Researcher: The target is a TetR-family transcriptional regulator from Streptomyces, or possibly one domain of it: MSEETLGPRQRAAATKRARTRKMILDAARPLCDEYGYQGTTREQVAKAAAVAMPTLSKHFPLKRSLVVAAYEPELLPFIERAKDAVATEGDAREALIAFVRELAVMLTDHPTLCRALLPIGREEDPADQFHPLYYELEAVFGKLIETHWKGEPRYGREPSSSAQYHLMGLLGGISPPNPPRPAEVFSSVVLMSVL

The starting design is an 87-residue minibinder: GKVPLKIERKFFRLQQKLFRQFDDVKLVVLFGHVAYHMVASGKKPKDITLEEVKKRLKEEFGIEPDEEQEKMLEKMFKMFKEAMKGE

What does the site look like?

Modeller: The binder's first two helices lie against a largely helical surface that includes target residues Q164, Y165, M168, G172, G173, F186 and V189. Around it are target loops carrying L118, P119, F130, Y155, R157 and R181, and the binder's third helix reaches Y155 and R157. All structures and binding effects here are computed, not measured. Each round is compared with the parent, the best design up to that point.

Researcher: Does the L5->T substitution tend to improve or spoil binding?

Modeller: It is predicted to improve it. Binder L5, in the first helix, only grazes target Y135, and the smaller, polar threonine makes no lasting contact. Its neighbours gain instead: binder K2 meets target Y135, V3 meets Q129 and P4 meets P119. The benefit may therefore be indirect, through how the N-terminus settles. T5 is carried forward.

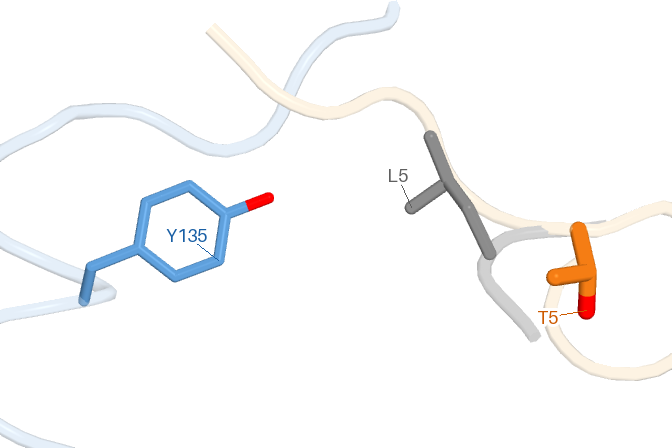
L5->T near target Y135, with the old side chain in gray, the new one in orange and target residues in blue. Throughout, dashed lines are the polar contacts of just the one model drawn; only those that persist from model to model count as bonds in the text.

Researcher: Would F19->I be preferred over the parent for engaging the target?

Modeller: No, the parent is predicted to bind far better. Binder F19, in the first helix, rests against target G173 and F186. Isoleucine keeps the G173 contact and the backbone hydrogen bond to R181 but misses F186. Hydrogen bonds from binder E8 and Y36 to target Q164 also go. Glycine leaves room for a broad ring, and a shorter, branched side chain probably cannot span that space.

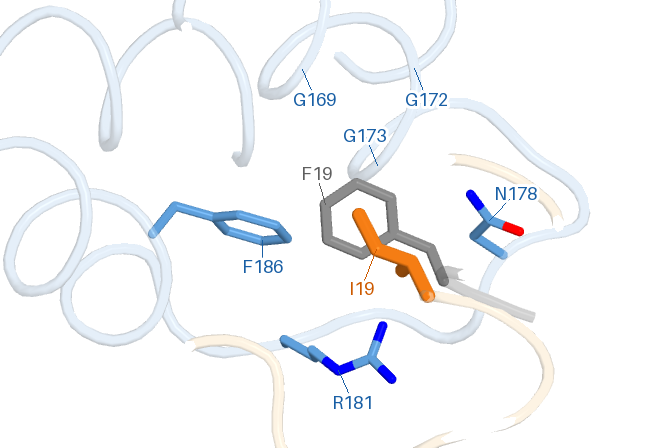
F19->I with target G169, G172, G173, N178, R181 and F186.

Researcher: How does H37->Q compare with the parent?

Modeller: It probably underperforms by a wide margin. Binder H37, in the second helix, fits against target R157, S161 and Y165, whereas glutamine retains only R157. Binder Q15 also loses its hydrogen bond to Y165. Both side chains can form hydrogen bonds, so I infer that the flat, rigid ring is what suits this spot.

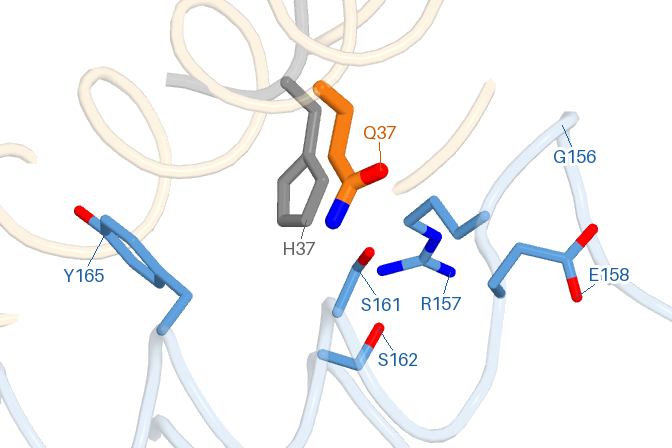
H37->Q among target G156, R157, E158, S161, S162 and Y165.

Researcher: Is K2->Y harmful or helpful to the complex?

Modeller: Very harmful, by the prediction. Binder K2, in the N-terminal loop, lies against target Y135 and makes backbone hydrogen bonds with F130 and Y135. With tyrosine, the binder cannot be placed reliably, so its contacts offer no explanation. Losing a flexible, positive side chain may matter, but that is a guess.

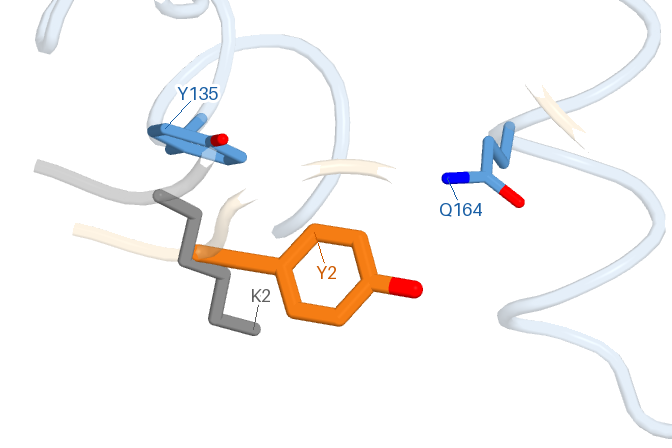
K2->Y with target Y135 and Q164.

Researcher: Would you expect E8->A + D23->F to bind less well than the parent?

Modeller: No, comparable binding is expected. In the first helix, binder E8 gives up a hydrogen bond to target Q164, and alanine touches M168 instead. In the following loop, binder D23 trades its salt bridge with target R181 for a ring lying against P179 and R181. Binder K2 also shifts from target Y135 to a salt bridge with E138. Gains may be offsetting losses, though the substitutions cannot be judged separately. The parent stays.

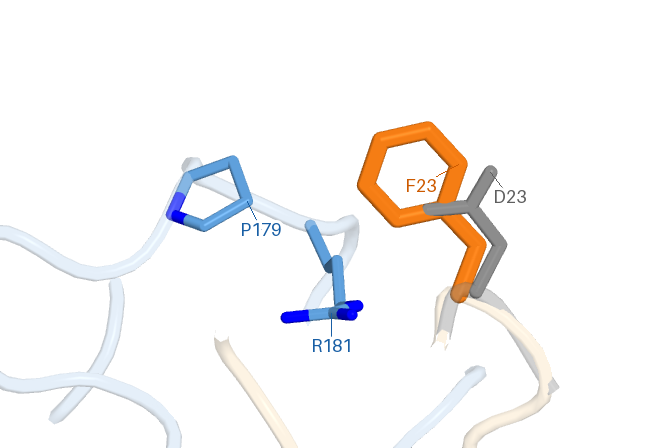
D23->F beside target P179 and R181.

Researcher: Does K2->E + D23->E tend to improve or spoil binding?

Modeller: It is predicted to spoil it. Reversing the charge at binder position 2 leaves no stable contact where lysine held target F130 and Y135. At position 23, the longer glutamate only brushes target R181, and the salt bridge disappears despite the unchanged charge. Either could be responsible, although the tyrosine result also suggests that K2 is worth keeping.

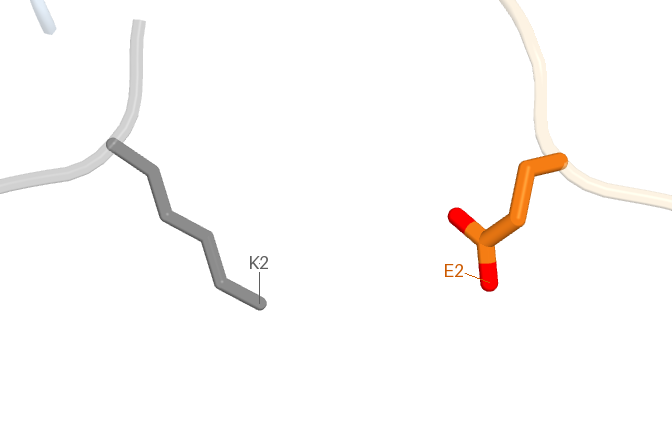
K2->E, with the old binder superposed on the new pose and no target residue near enough to draw.

Researcher: Would R20->Q + E60->V be preferred over the parent?

Modeller: No, the parent is predicted to bind much better. At binder position 20, in the first helix, glutamine keeps arginine's contact with target N178 and adds a backbone hydrogen bond. At position 60, in the third helix, valine still touches target Y155 but cannot replace glutamate's salt bridge with R157. Nearby, binder H33 loses target H166, and binder H37 loses S161. I suspect the missing charge, but the pair does not isolate it.

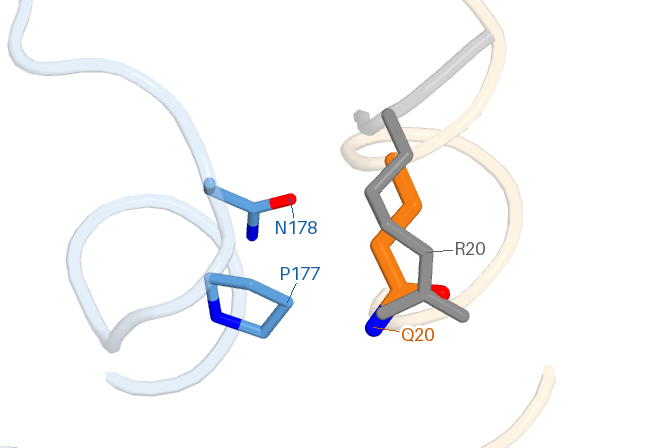
R20->Q next to target P177 and N178.

Researcher: How does P4->S compare with the parent?

Modeller: It probably matches it, so the parent stays. Binder P4, in the N-terminal loop, sits against target P119 and F130, while serine finds no consistent partner. Binder K2 and V3 lose contacts too, and binder R9 gains a hydrogen bond to the backbone of target D128. These particular N-terminal contacts seem dispensable, which makes them a doubtful explanation for the L5->T gain.

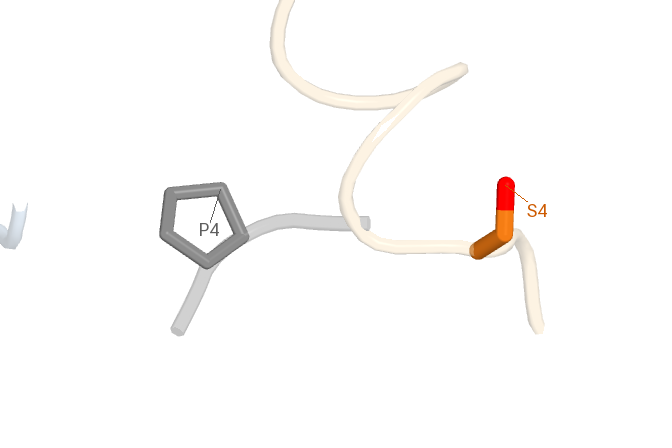
P4->S, with the old binder overlaid on the new pose and no target residue within drawing range.

Researcher: Is F12->V + V25->A harmful or helpful?

Modeller: Harmful, in the model. Binder F12, in the first helix, covers target L118, I120 and M168, and valine misses I120. Binder V25, in the second helix, nestles against target R181, V185 and F186, while alanine just skims R181 and V185. Both substitutions shrink hydrophobic side chains and plausibly leave the interface underfilled, but I cannot divide the loss between them.

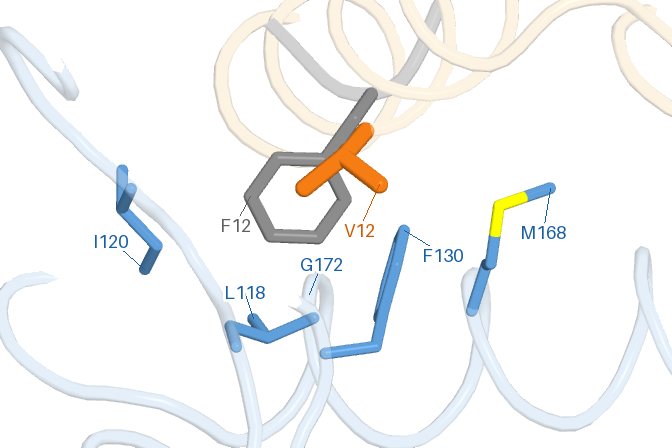
F12->V with target L118, I120, F130, M168 and G172.

Researcher: Would you expect E59->K to bind less well than the parent?

Modeller: No, similar binding is expected. Binder E59, in the third helix, has only a glancing contact with target Y155. Lysine lies more fully against that ring, but neither forms a salt bridge with the target, which may explain why the charge reversal matters so little. E59 stays.

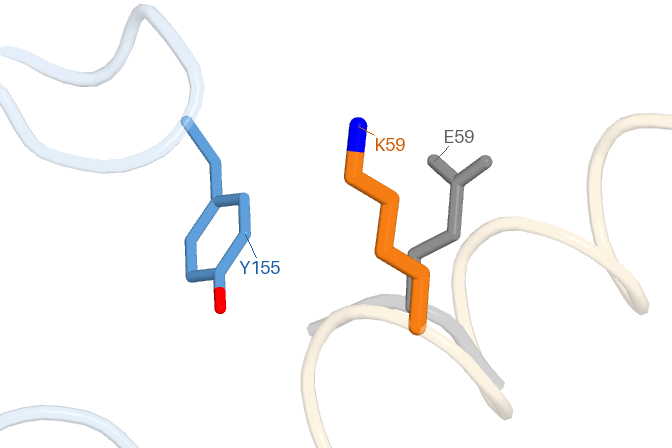
E59->K beside target Y155.

Researcher: Does F12->L + V29->I tend to improve or spoil binding?

Modeller: It is predicted to improve it. Leucine at binder position 12 keeps target L118 and M168, gives up I120, and reaches P119 and F130. It may fit this hydrophobic patch more easily than a rigid ring while reaching further than valine. In the second helix, binder I29 keeps valine's contact with target V189 and its backbone hydrogen bond to Y165, adding a little bulk. Binder R9 also gains target P119, and binder F11 gains M168. Neither substitution can take sole credit, and both are carried forward.

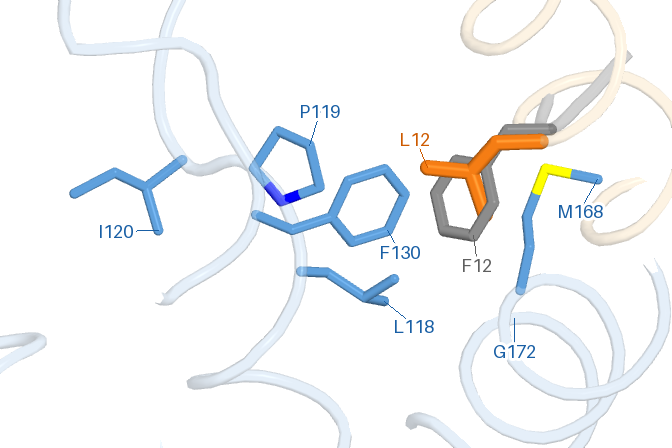
F12->L among target L118, P119, I120, F130, M168 and G172.

Researcher: Would E8->K be preferred over this new parent?

Modeller: No, neither is predicted to bind better, so E8 stays. Binder E8 touches target F130 and Q164 and hydrogen-bonds to Q164. Lysine loses that bond but keeps both neighbours and adds M168, while binder L12 and V25 lose some hydrophobic contact. Together with the earlier alanine variant, this suggests that position 8 needs no particular charge.

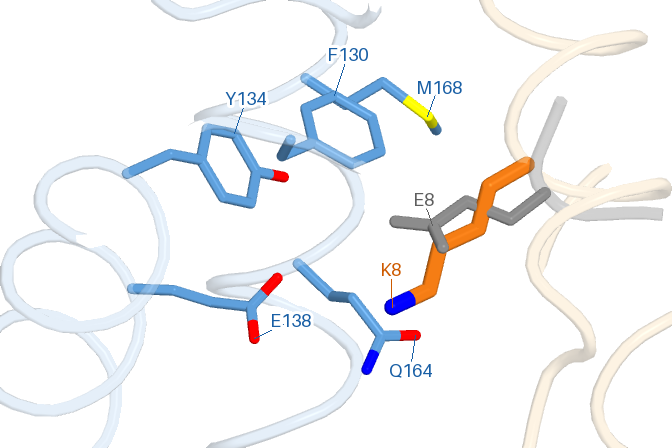
E8->K with target F130, Y134, E138, Q164 and M168.

Researcher: How does E60->S compare with the parent?

Modeller: It probably underperforms. Binder E60 lies along target Y155 and forms a salt bridge with R157, and the short, neutral serine hardly reaches either. This time the position changes alone. Valine also lacked that bridge, so the likely requirement is a negative charge with enough length to meet the arginine.

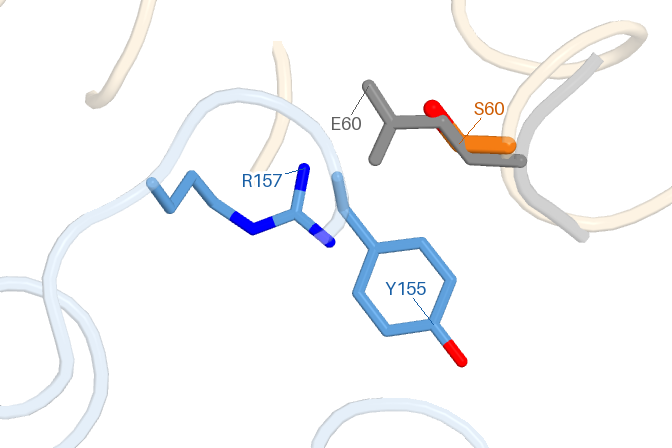
E60->S beside target Y155 and R157.

Researcher: Is H33->E harmful or helpful?

Modeller: Helpful, according to the prediction. Binder H33, in the second helix, touches target R157, Y165 and H166, with a hydrogen bond to S193 and a backbone one to Y165. Glutamate preserves all of this and adds a salt bridge with R157 and a hydrogen bond to H166. A carboxylate appears to complement this cluster of positive charge and hydrogen-bond donors better than histidine does. Further off, binder V3 and E8 gain hydrogen bonds to target Q164 and Y134, respectively. E33 is carried forward.

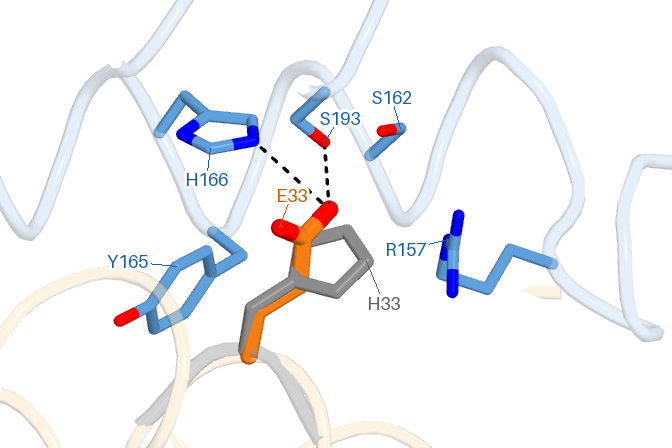
H33->E among target R157, S162, Y165, H166 and S193.

Researcher: Would you expect E59->Q to bind less well than the parent?

Modeller: No, about the same binding is expected, and the parent stays. Like glutamate, glutamine at binder position 59 only brushes target Y155. Binder K2 loses its contact with target S160 at no evident cost. Negative, positive and neutral side chains all fare alike at 59, as suits a peripheral position.

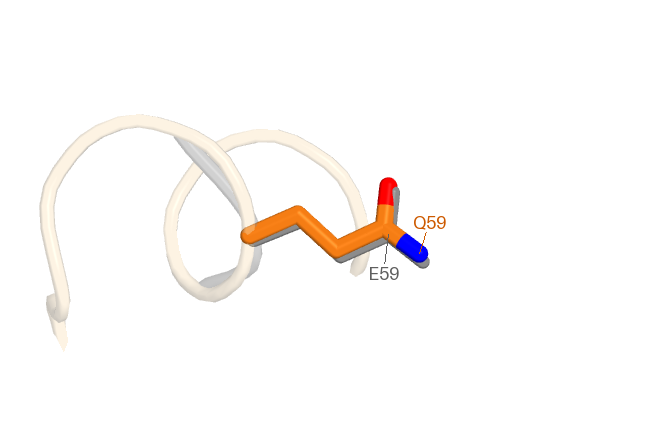
E59->Q, with no target residue close enough to be shown.

Researcher: Which design is best overall?

Modeller: The one carrying L5->T + F12->L + V29->I + H33->E. It is predicted to bind far better than the starting design, with a confidently modelled interface. Its sequence is: GKVPTKIERKFLRLQQKLFRQFDDVKLVILFGEVAYHMVASGKKPKDITLEEVKKRLKEEFGIEPDEEQEKMLEKMFKMFKEAMKGE

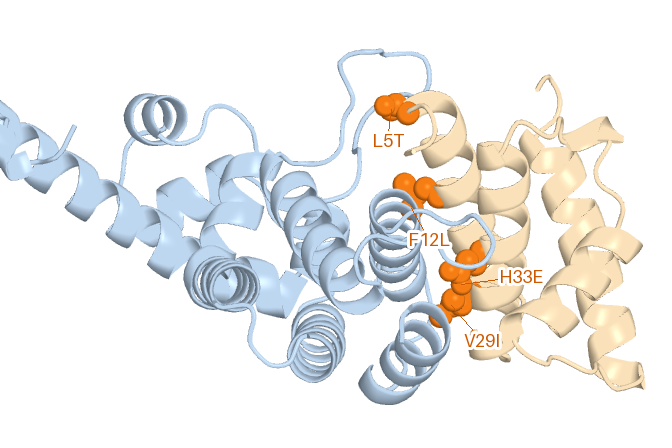
The final complex, with the target in pale blue, the binder in pale orange and side chains that differ from the start as orange spheres.

Researcher: What does this target want from a binder?

Modeller: The predictions favor acidic side chains around target R157, supplied by binder E33 and E60, with H37's ring alongside. They favor a broad aromatic at binder position 19, spanning target G173 and F186. They also favor substantial aliphatic side chains, with binder L12 against target L118, F130 and M168, and binder V25 and I29 against target V185 and V189, though that evidence comes from paired substitutions.

At the N-terminus, the predictions prefer lysine at binder position 2 and threonine over leucine at 5, for less clear reasons. Binder positions 4, 8 and 59 appear tolerant. They argue against replacing K2, giving up the rings at 19 or 37, removing the acid at 60, or shrinking 12 and 25 together.